# Mutating a nanobody against Excinuclease ABC subunit A

The target was Excinuclease ABC subunit A.

Target sequence: MIQSFRCKHTRLLFEGGYPPRFRGFKDTAIRKLTQLDAAQTLEFLRSPPGNQLGALKGDRKEQYSIRINSQFRLCFIWTNNGPTDVEIVDYHS

Starting nanobody: QVQLVESGGGLVQPGRSLRLSCAASGYISSNGRMAWYRQAPGKQRELVASIVGGSITFYADSVKGRFTISRDNGKNTVYLQMNSLKPEDTAVYYCNVNAPRYWGQGTQVTVSS

Here is the predicted structure of the unmutated complex.
Amino acid sequence: MIQSFRCKHTRLLFEGGYPPRFRGFKDTAIRKLTQLDAAQTLEFLRSPPGNQLGALKGDRKEQYSIRINSQFRLCFIWTNNGPTDVEIVDYHS
Amino acid sequence: QVQLVESGGGLVQPGRSLRLSCAASGYISSNGRMAWYRQAPGKQRELVASIVGGSITFYADSVKGRFTISRDNGKNTVYLQMNSLKPEDTAVYYCNVNAPRYWGQGTQVTVSS
Repeated sequence: MIQSFRCKHTRLLFEGGYPPRFRGFKDTAIRKLTQLDAAQTLEFLRSPPGNQLGALKGDRKEQYSIRINSQFRLCFIWTNNGPTDVEIVDYHS
Repeated sequence: QVQLVESGGGLVQPGRSLRLSCAASGYISSNGRMAWYRQAPGKQRELVASIVGGSITFYADSVKGRFTISRDNGKNTVYLQMNSLKPEDTAVYYCNVNAPRYWGQGTQVTVSS
């Protein structure tokens, strides 16, 4: 189960709110957040392959991410109690 | 404040059906997230099914095709229809709503012959 959020807009979206920032991909983001909440192991998130589960580097060294779309990823820290510090992050290049 | 009351649990034989209900005593947004979790002895609590608004549903792989989540906003109630029950479905089932998060006290479901 998700233990905490880094971003209040990400938490609002998970709770069924409607943050304007995420409007264009709300349903996809809710599905990914729900998959994250359902995960009991990090390896569960490798499926489906479109998640592109990956460990992050640099300032996010302790974090993992899964893909929401071509621009946004769902970032989190994985703990024994579940994912923490959950945040939707813009990876637009 | 919101209080949640689960009902509909019980002891049933494998292959039978149960319908769980969770009635909320306070306001719940029609767009808000509602969910069913379960916890078997010695295991962590796991998400079974969720519904956000009227249409965004999720089911755990172990229950997909057998369980259906639904909500009736007029009654402030979320349901879990559980068909083709198996012994591995034995658990305490918890209702969850947001925000902030409220949990029901749970209802026991036992599936055994």

Every structure and binding outcome described here came from computation rather than experiment.

## 1. Arg33 to Phe, Arg101 to Phe

Changing the nanobody's Arg33 to Phe in CDR1 and Arg101 to Phe in CDR3 sent computed binding sharply down. Arg33 had packed against target Phe14 and Glu15, with a backbone hydrogen bond to Glu15 and a salt bridge to Asp37, whereas Arg101 only grazed Phe14. Phenylalanine cannot form that bridge, a plausible cause, though the mutant could not be placed reliably.

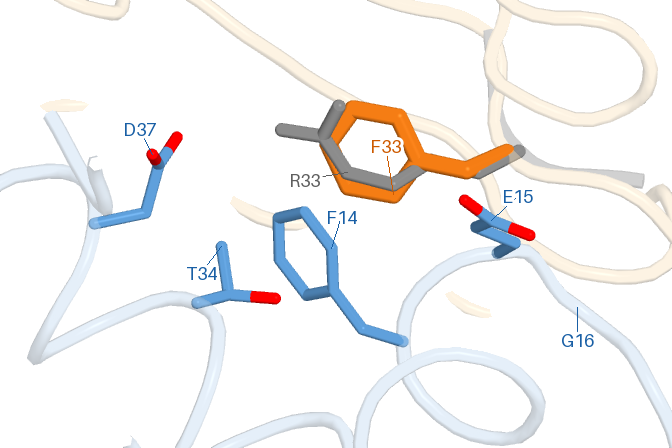
Arg33 to Phe overlaid on the parent pose, with the old side chain gray, the new one orange, and target residues including Phe14, Glu15 and Asp37 blue. Here and below, any dashes link polar atoms that lie close in one sampled model; the text goes by what most predictions agree on, which may be fewer bonds.

## 2. Arg33 to Tyr, Ser50 to Met

With Arg33 to Tyr and the CDR2 mutation Ser50 to Met, computed binding fell steeply. No dependable pose emerged. Ser50 had only brushed target Thr34, so the missing arginine charge was the more obvious suspect.

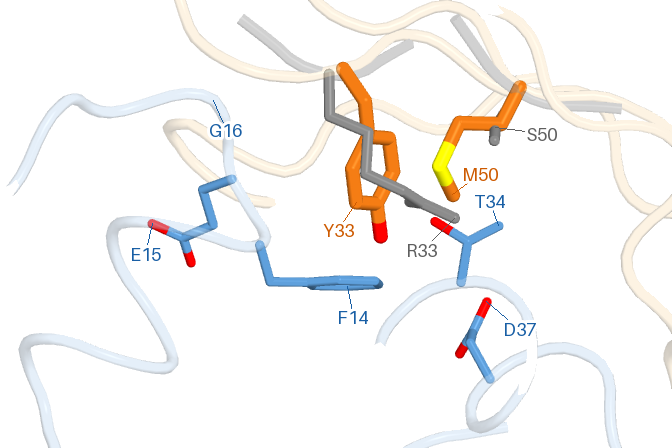
Arg33 to Tyr and Ser50 to Met on the parent pose, near target Glu15, Thr34 and Asp37.

## 3. Phe58 to Tyr, Ala99 to Gly

Computed binding went up with Phe58 to Tyr in CDR2 and Ala99 to Gly in CDR3. Tyrosine covered target Thr34 and Ala38 just as phenylalanine had, while Gly99 lightly touched Phe14 as well as Glu15. Such similar contacts did not explain the gain. This mutant became the parent sequence.

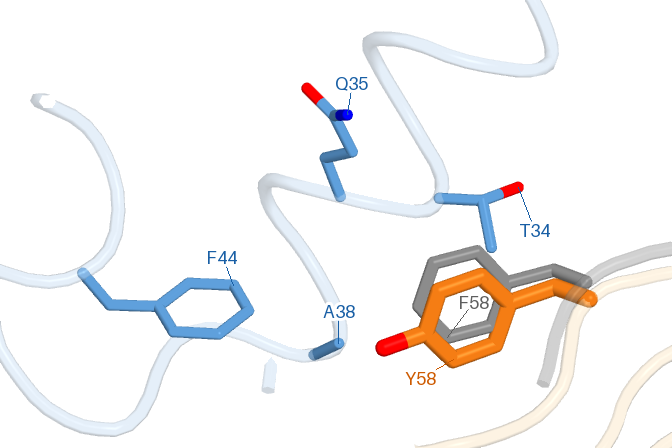
Phe58 to Tyr beside target Thr34, Gln35, Ala38 and Phe44.

## 4. Asn98 to Asp, Gly99 to Ala

In CDR3, Asn98 to Asp plus Gly99 to Ala drove computed binding far down. The mutant's placement was uncertain, but both original residues had bordered target Glu15, which might have repelled a new carboxylate.

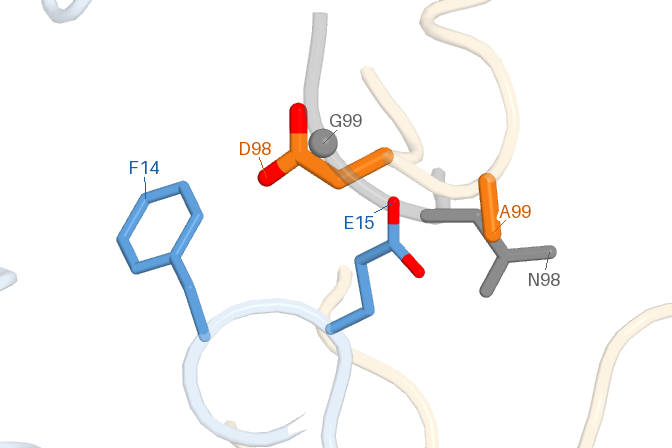
Asn98 to Asp and Gly99 to Ala with target Phe14 and Glu15.

## 5. Gly32 to Asn, Arg33 to Leu

The CDR1 pair Gly32 to Asn and Arg33 to Leu lowered computed binding greatly. In a shifted pose, Leu33 lay against target Ile30 and Thr34, and Asn32 had no stable partner. Target Asp37 lost both its salt bridge and its hydrogen bond from framework Tyr37, and new contacts with target Gln40 and Asp27 apparently could not compensate.

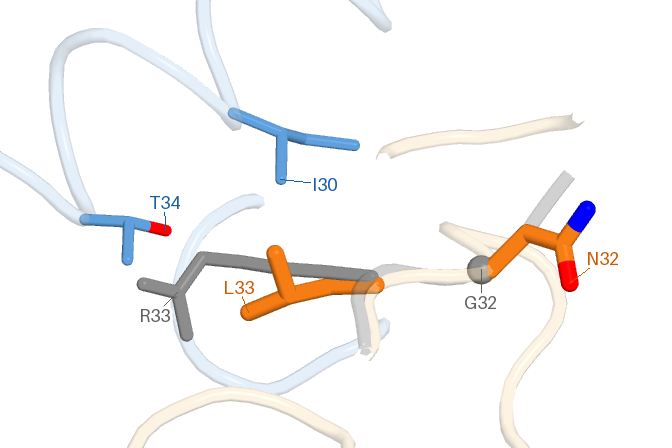
Arg33 to Leu and Gly32 to Asn near target Ile30 and Thr34, with the parent overlaid on the new pose.

## 6. Asn31 to Gln, Arg33 to Ile

Computed binding dropped heavily after Asn31 to Gln and Arg33 to Ile, both in CDR1. There was no trustworthy pose to inspect. Asn31 had merely skimmed target Gly16, so isoleucine's inability to pair with target Asp37 probably mattered more.

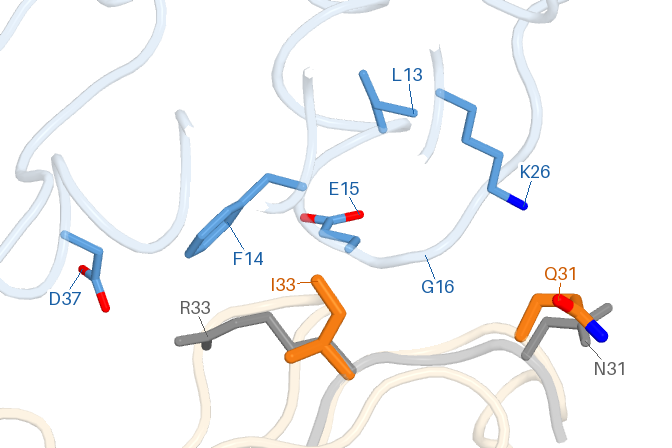
Arg33 to Ile and Asn31 to Gln on the parent pose, near target Glu15, Gly16 and Asp37.

## 7. Thr57 to Ile, Asn98 to Val, Gly99 to Ala

Combining Thr57 to Ile in CDR2 with Asn98 to Val and Gly99 to Ala left computed binding about level. The pose shifted: Val98 met target Phe14, Ala99 met Glu15, and Ile57 grazed Arg31. Nanobody Arg33 lost its salt bridge and backbone bond but hydrogen-bonded to target Thr34. The new contacts may have offset those losses, and the parent sequence was kept.

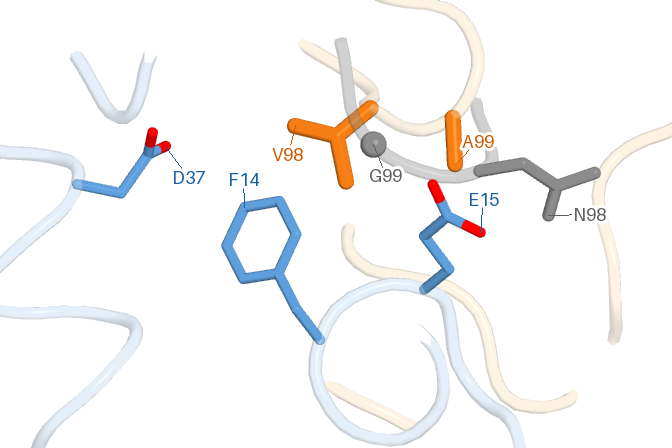
Gly99 to Ala and Asn98 to Val with target Phe14, Glu15 and Asp37.

## 8. Arg33 to Trp, Tyr58 to Phe, Gly99 to Asn

This mutant carried Arg33 to Trp, Tyr58 to Phe and Gly99 to Asn, and computed binding went far down. It docked differently, with Trp33 against target Arg31, Thr34, Gln35, Ala38 and Phe44, Phe58 on Phe44, and Asn99 on Ile30. Broad aromatic packing seemed a poor substitute for the arginine's polar pairing.

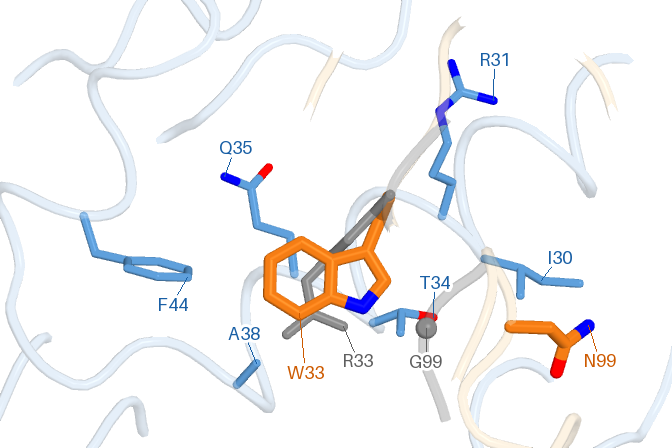
Arg33 to Trp and Gly99 to Asn near target Ile30, Thr34 and Phe44, with the parent overlaid on the new pose.

## 9. Asn31 to Ser, Arg33 to Tyr

Asn31 to Ser together with Arg33 to Tyr cut computed binding severely. As with the earlier Tyr33 mutant, no convincing pose appeared, suggesting that a neutral hydroxyl could not replace a positive charge beside target Asp37.

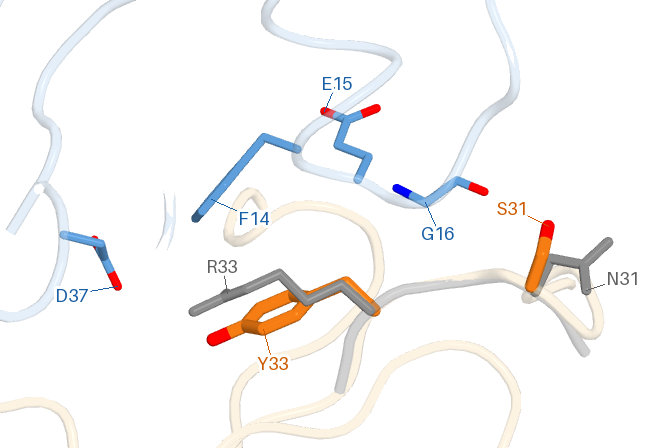
Arg33 to Tyr and Asn31 to Ser on the parent pose, near target Glu15, Gly16 and Asp37.

## 10. Asn31 to Ile, Val52 to Ile, Tyr58 to Trp

Computed binding held roughly steady with Asn31 to Ile and the CDR2 mutations Val52 to Ile and Tyr58 to Trp. Trp58 still covered target Thr34 and Ala38, so that surface seemed to accept a larger ring. Ile31 made no lasting contact. Nanobody positions 52 and 56 loosened against target Ile30, while Asn98 settled onto target Glu15. These mutations were not carried forward.

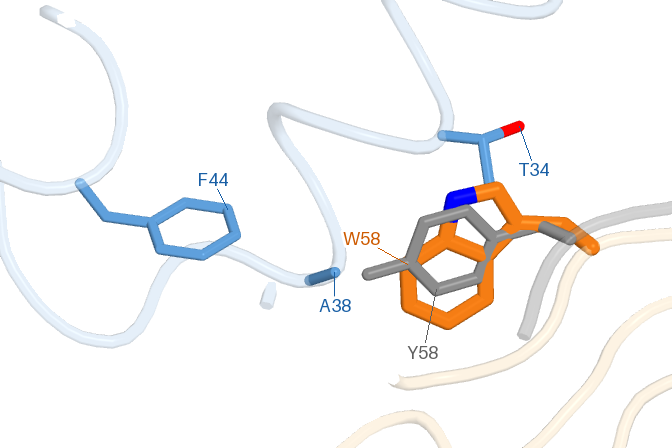
Tyr58 to Trp beside target Thr34, Ala38 and Phe44.

## 11. Gly32 to Tyr, Gly99 to Arg, Pro100 to Tyr

Gly32 to Tyr, with Gly99 to Arg and Pro100 to Tyr in CDR3, took computed binding down steeply. The nanobody adopted another pose, where Tyr32 reached target Ser4 and neither new CDR3 residue held a contact. Large side chains may not have fitted where the glycines had bordered target Glu15.

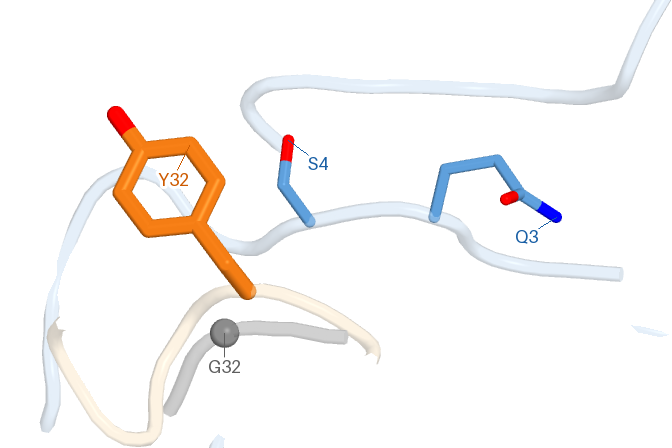
Gly32 to Tyr near target Gln3 and Ser4, with the parent overlaid on the new pose.

## 12. Gly32 to Asn, Ile56 to Trp

After Gly32 to Asn and the CDR2 mutation Ile56 to Trp, computed binding went down. Trp56 stayed on target Ile30 and traded Asp27 for Arg31, while Asn32 only brushed Glu15. Nanobody Val52 lost its packing against Ile30, perhaps displaced by the bulky indole.

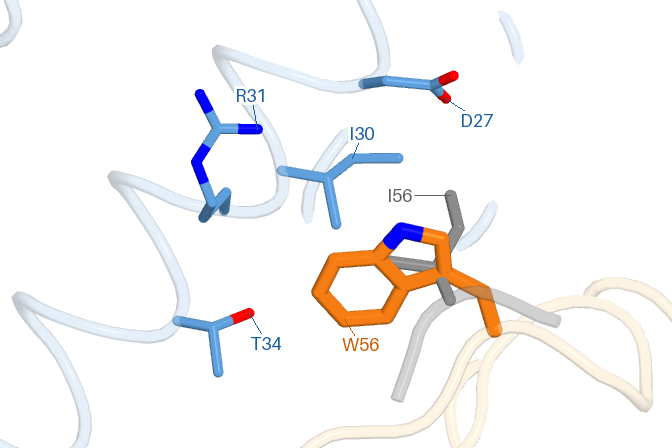
Ile56 to Trp with target Asp27, Ile30, Arg31 and Thr34.

## 13. Arg33 to Ile, Tyr58 to Arg, Gly99 to Asn

Arg33 to Ile, Tyr58 to Arg and Gly99 to Asn produced a large fall in computed binding. The pose was unresolved. An arginine at 58 apparently could not make up for the one removed from beside target Asp37.

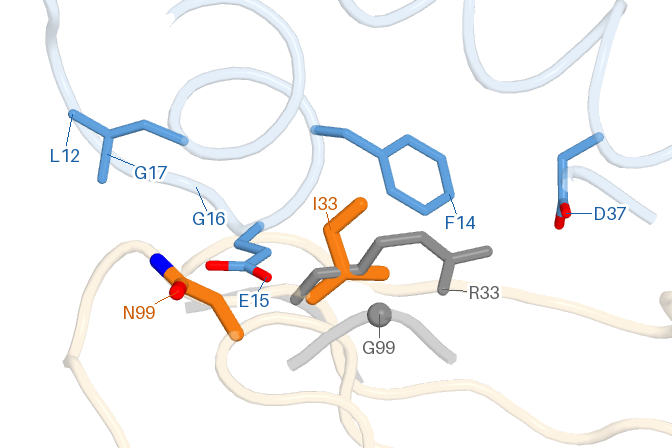
Arg33 to Ile and Gly99 to Asn on the parent pose, near target Phe14, Glu15 and Asp37.

## 14. Ser50 to Asn, Tyr58 to Ile, Asn98 to Gly

With Ser50 to Asn, Tyr58 to Ile and Asn98 to Gly, computed binding rose. Where serine had hardly reached the target, the longer Asn50 amide hydrogen-bonded to Asp37 and the Thr34 backbone. Branched Ile58 packed against target Gln35 as well as Thr34 and Ala38, and Gly98 had no steady partner.

The pose shifted too. Nanobody Arg33 kept its salt bridge but moved its backbone bond from target Glu15 to Phe14. Nanobody Ser29 bonded to the Glu15 backbone, while framework Tyr37 lost its bond to Asp37. This polar network plausibly helped, though no mutation was tested alone. All three entered the parent sequence.

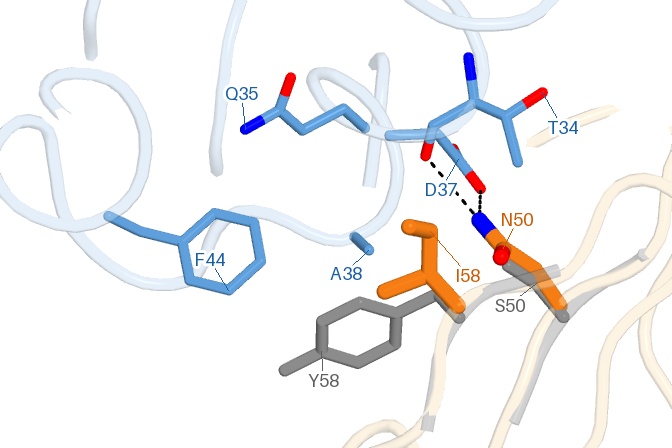
Tyr58 to Ile and Ser50 to Asn near target Thr34, Gln35, Asp37 and Ala38, with the previous parent overlaid on the new pose.

## 15. Gly32 to Tyr, Gly99 to Ala

Computed binding fell sharply on changing Gly32 to Tyr and Gly99 to Ala. Ala99 engaged target Arg11 and Glu15, and Tyr32 skimmed Glu15 and Gly16. However, the pose moved, breaking the bonds from nanobody Ser29 and Arg33 to the target backbone at Glu15 and Phe14. The parent's arrangement may have needed one or both glycines.

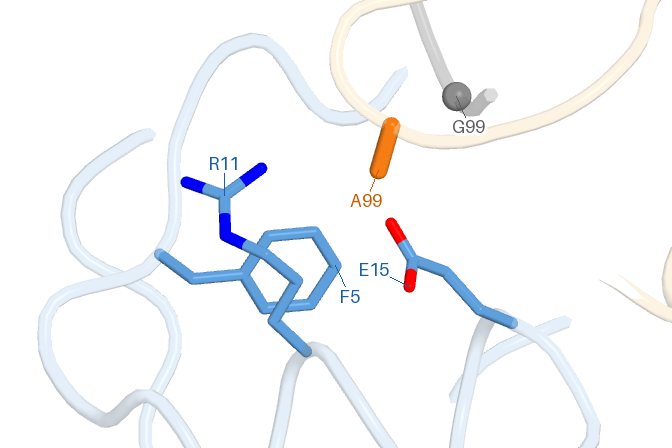
Gly99 to Ala near target Phe5, Arg11 and Glu15, with the parent overlaid on the new pose.

## 16. Asn31 to Thr, Arg33 to Tyr

Pairing Asn31 to Thr with Arg33 to Tyr pushed computed binding far down. No reliable pose was found, so Asn50 seemed unable to secure target Asp37 without the arginine.

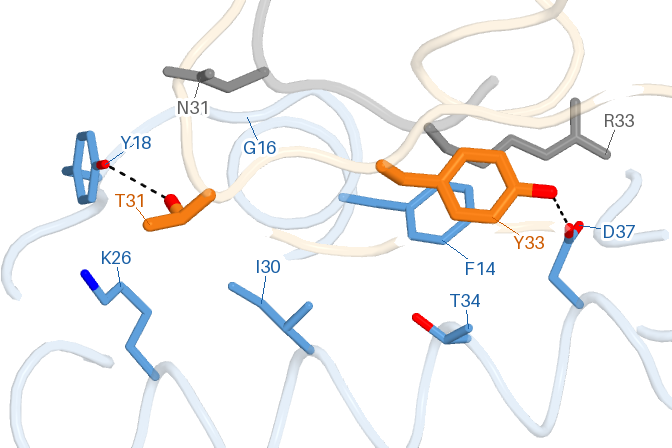
Arg33 to Tyr and Asn31 to Thr with target Phe14, Gly16, Thr34 and Asp37.

## 17. Arg33 to Ile, Asn50 to Arg, Ile56 to Tyr

For Arg33 to Ile, Asn50 to Arg and Ile56 to Tyr, computed binding plunged. The complex could not be modelled with confidence. Both polar partners of target Asp37 had been replaced, and the Ile56 packing against target Ile30, Arg31 and Thr34 may also have suffered.

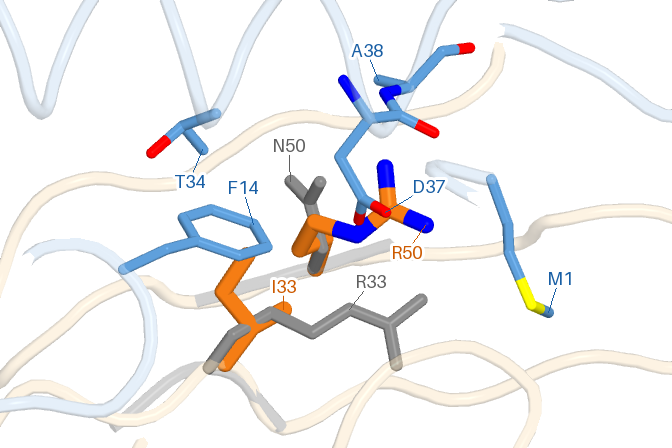
Arg33 to Ile and Asn50 to Arg on the parent pose, near target Phe14, Thr34 and Asp37.

## 18. Gly32 to Lys, Asn50 to Ser, Pro100 to Asp

Gly32 to Lys, Asn50 to Ser and Pro100 to Asp brought computed binding down a long way. In a shifted pose, Ser50 lacked the asparagine's bonds to target Thr34 and Asp37. Pro100 had rested on target Met1 and Gln3, but Asp100 only grazed Ile2 and Gln3. Either loss could have contributed, and Lys32 found no salt bridge in return.

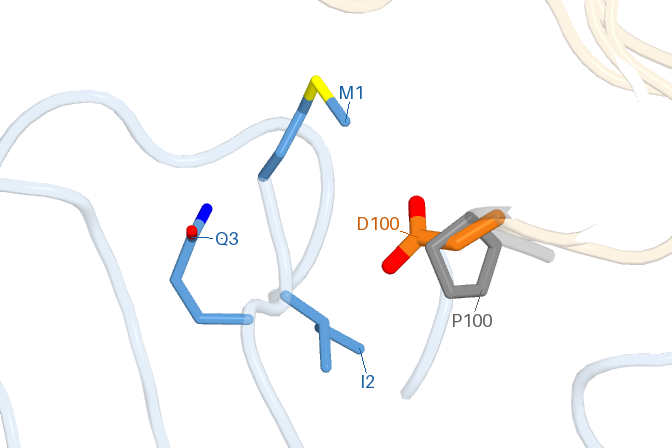
Pro100 to Asp near target Met1, Ile2 and Gln3, with the parent overlaid on the new pose.

## 19. Ser29 to Asn, Gly32 to Phe

Computed binding went down greatly with Ser29 to Asn and Gly32 to Phe in CDR1. Asn29 lost the serine's bond to the target Glu15 backbone, and Phe32 made only glancing contact. The pose slid, also undoing the bonds from Arg33 to target Phe14 and from Asn50 to target Thr34. Extra bulk in CDR1 may thus have disturbed CDR2 as well.

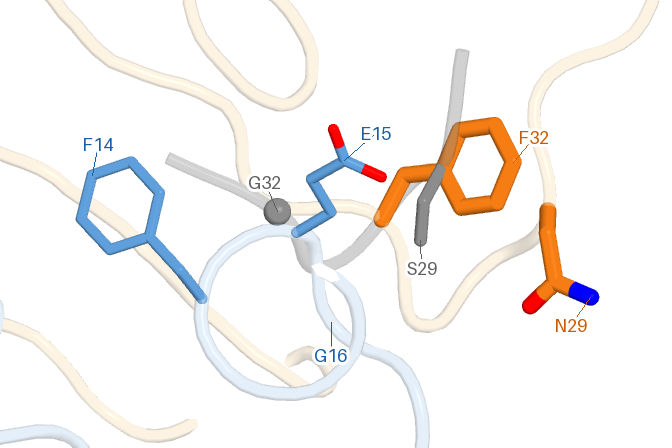
Gly32 to Phe and Ser29 to Asn with target Phe14, Glu15 and Gly16.

## What the predictions favored

Mutant 14 was the best design, with a confidently modelled interface and computed binding far above the start. Its net mutations were Ser50 to Asn, Phe58 to Ile, Asn98 to Gly and Ala99 to Gly.

Final nanobody: QVQLVESGGGLVQPGRSLRLSCAASGYISSNGRMAWYRQAPGKQRELVANIVGGSITIYADSVKGRFTISRDNGKNTVYLQMNSLKPEDTAVYYCNVGGPRYWGQGTQVTVSS

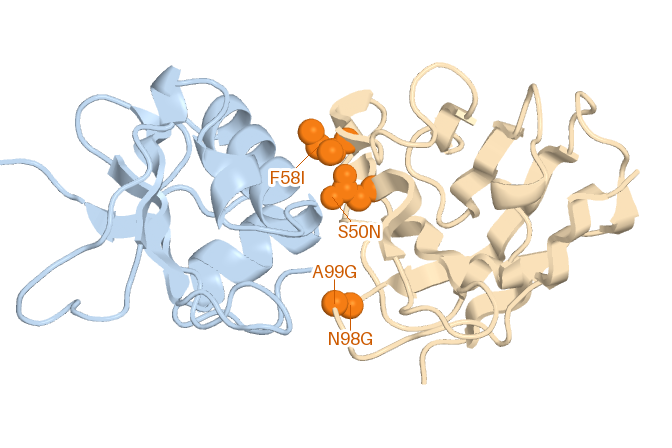
The whole final complex, with the target pale blue, the nanobody pale orange, and side chains that differ from the start as orange spheres.

The predictions favored a polar center around target Asp37, with a positive Arg33 and a hydrogen-bonding Asn50 on the nanobody, plus a small Ser29 bonding to the target Glu15 backbone. Around it they favored nonpolar packing: branched Val52, Ile56 and Ile58, with framework Leu47, along the target helix from Ile30 to Ala38, and nanobody Tyr37, Pro100 and Trp103 against target Met1. Position 58 also accepted aromatic rings.

The clearest things to avoid were aromatic or aliphatic replacements for Arg33 and larger residues in place of Gly32. Every such mutant lowered computed binding, although each carried other mutations too. More tentatively, the predictions favored keeping position 99 small and keeping aspartate out of positions 98 and 100.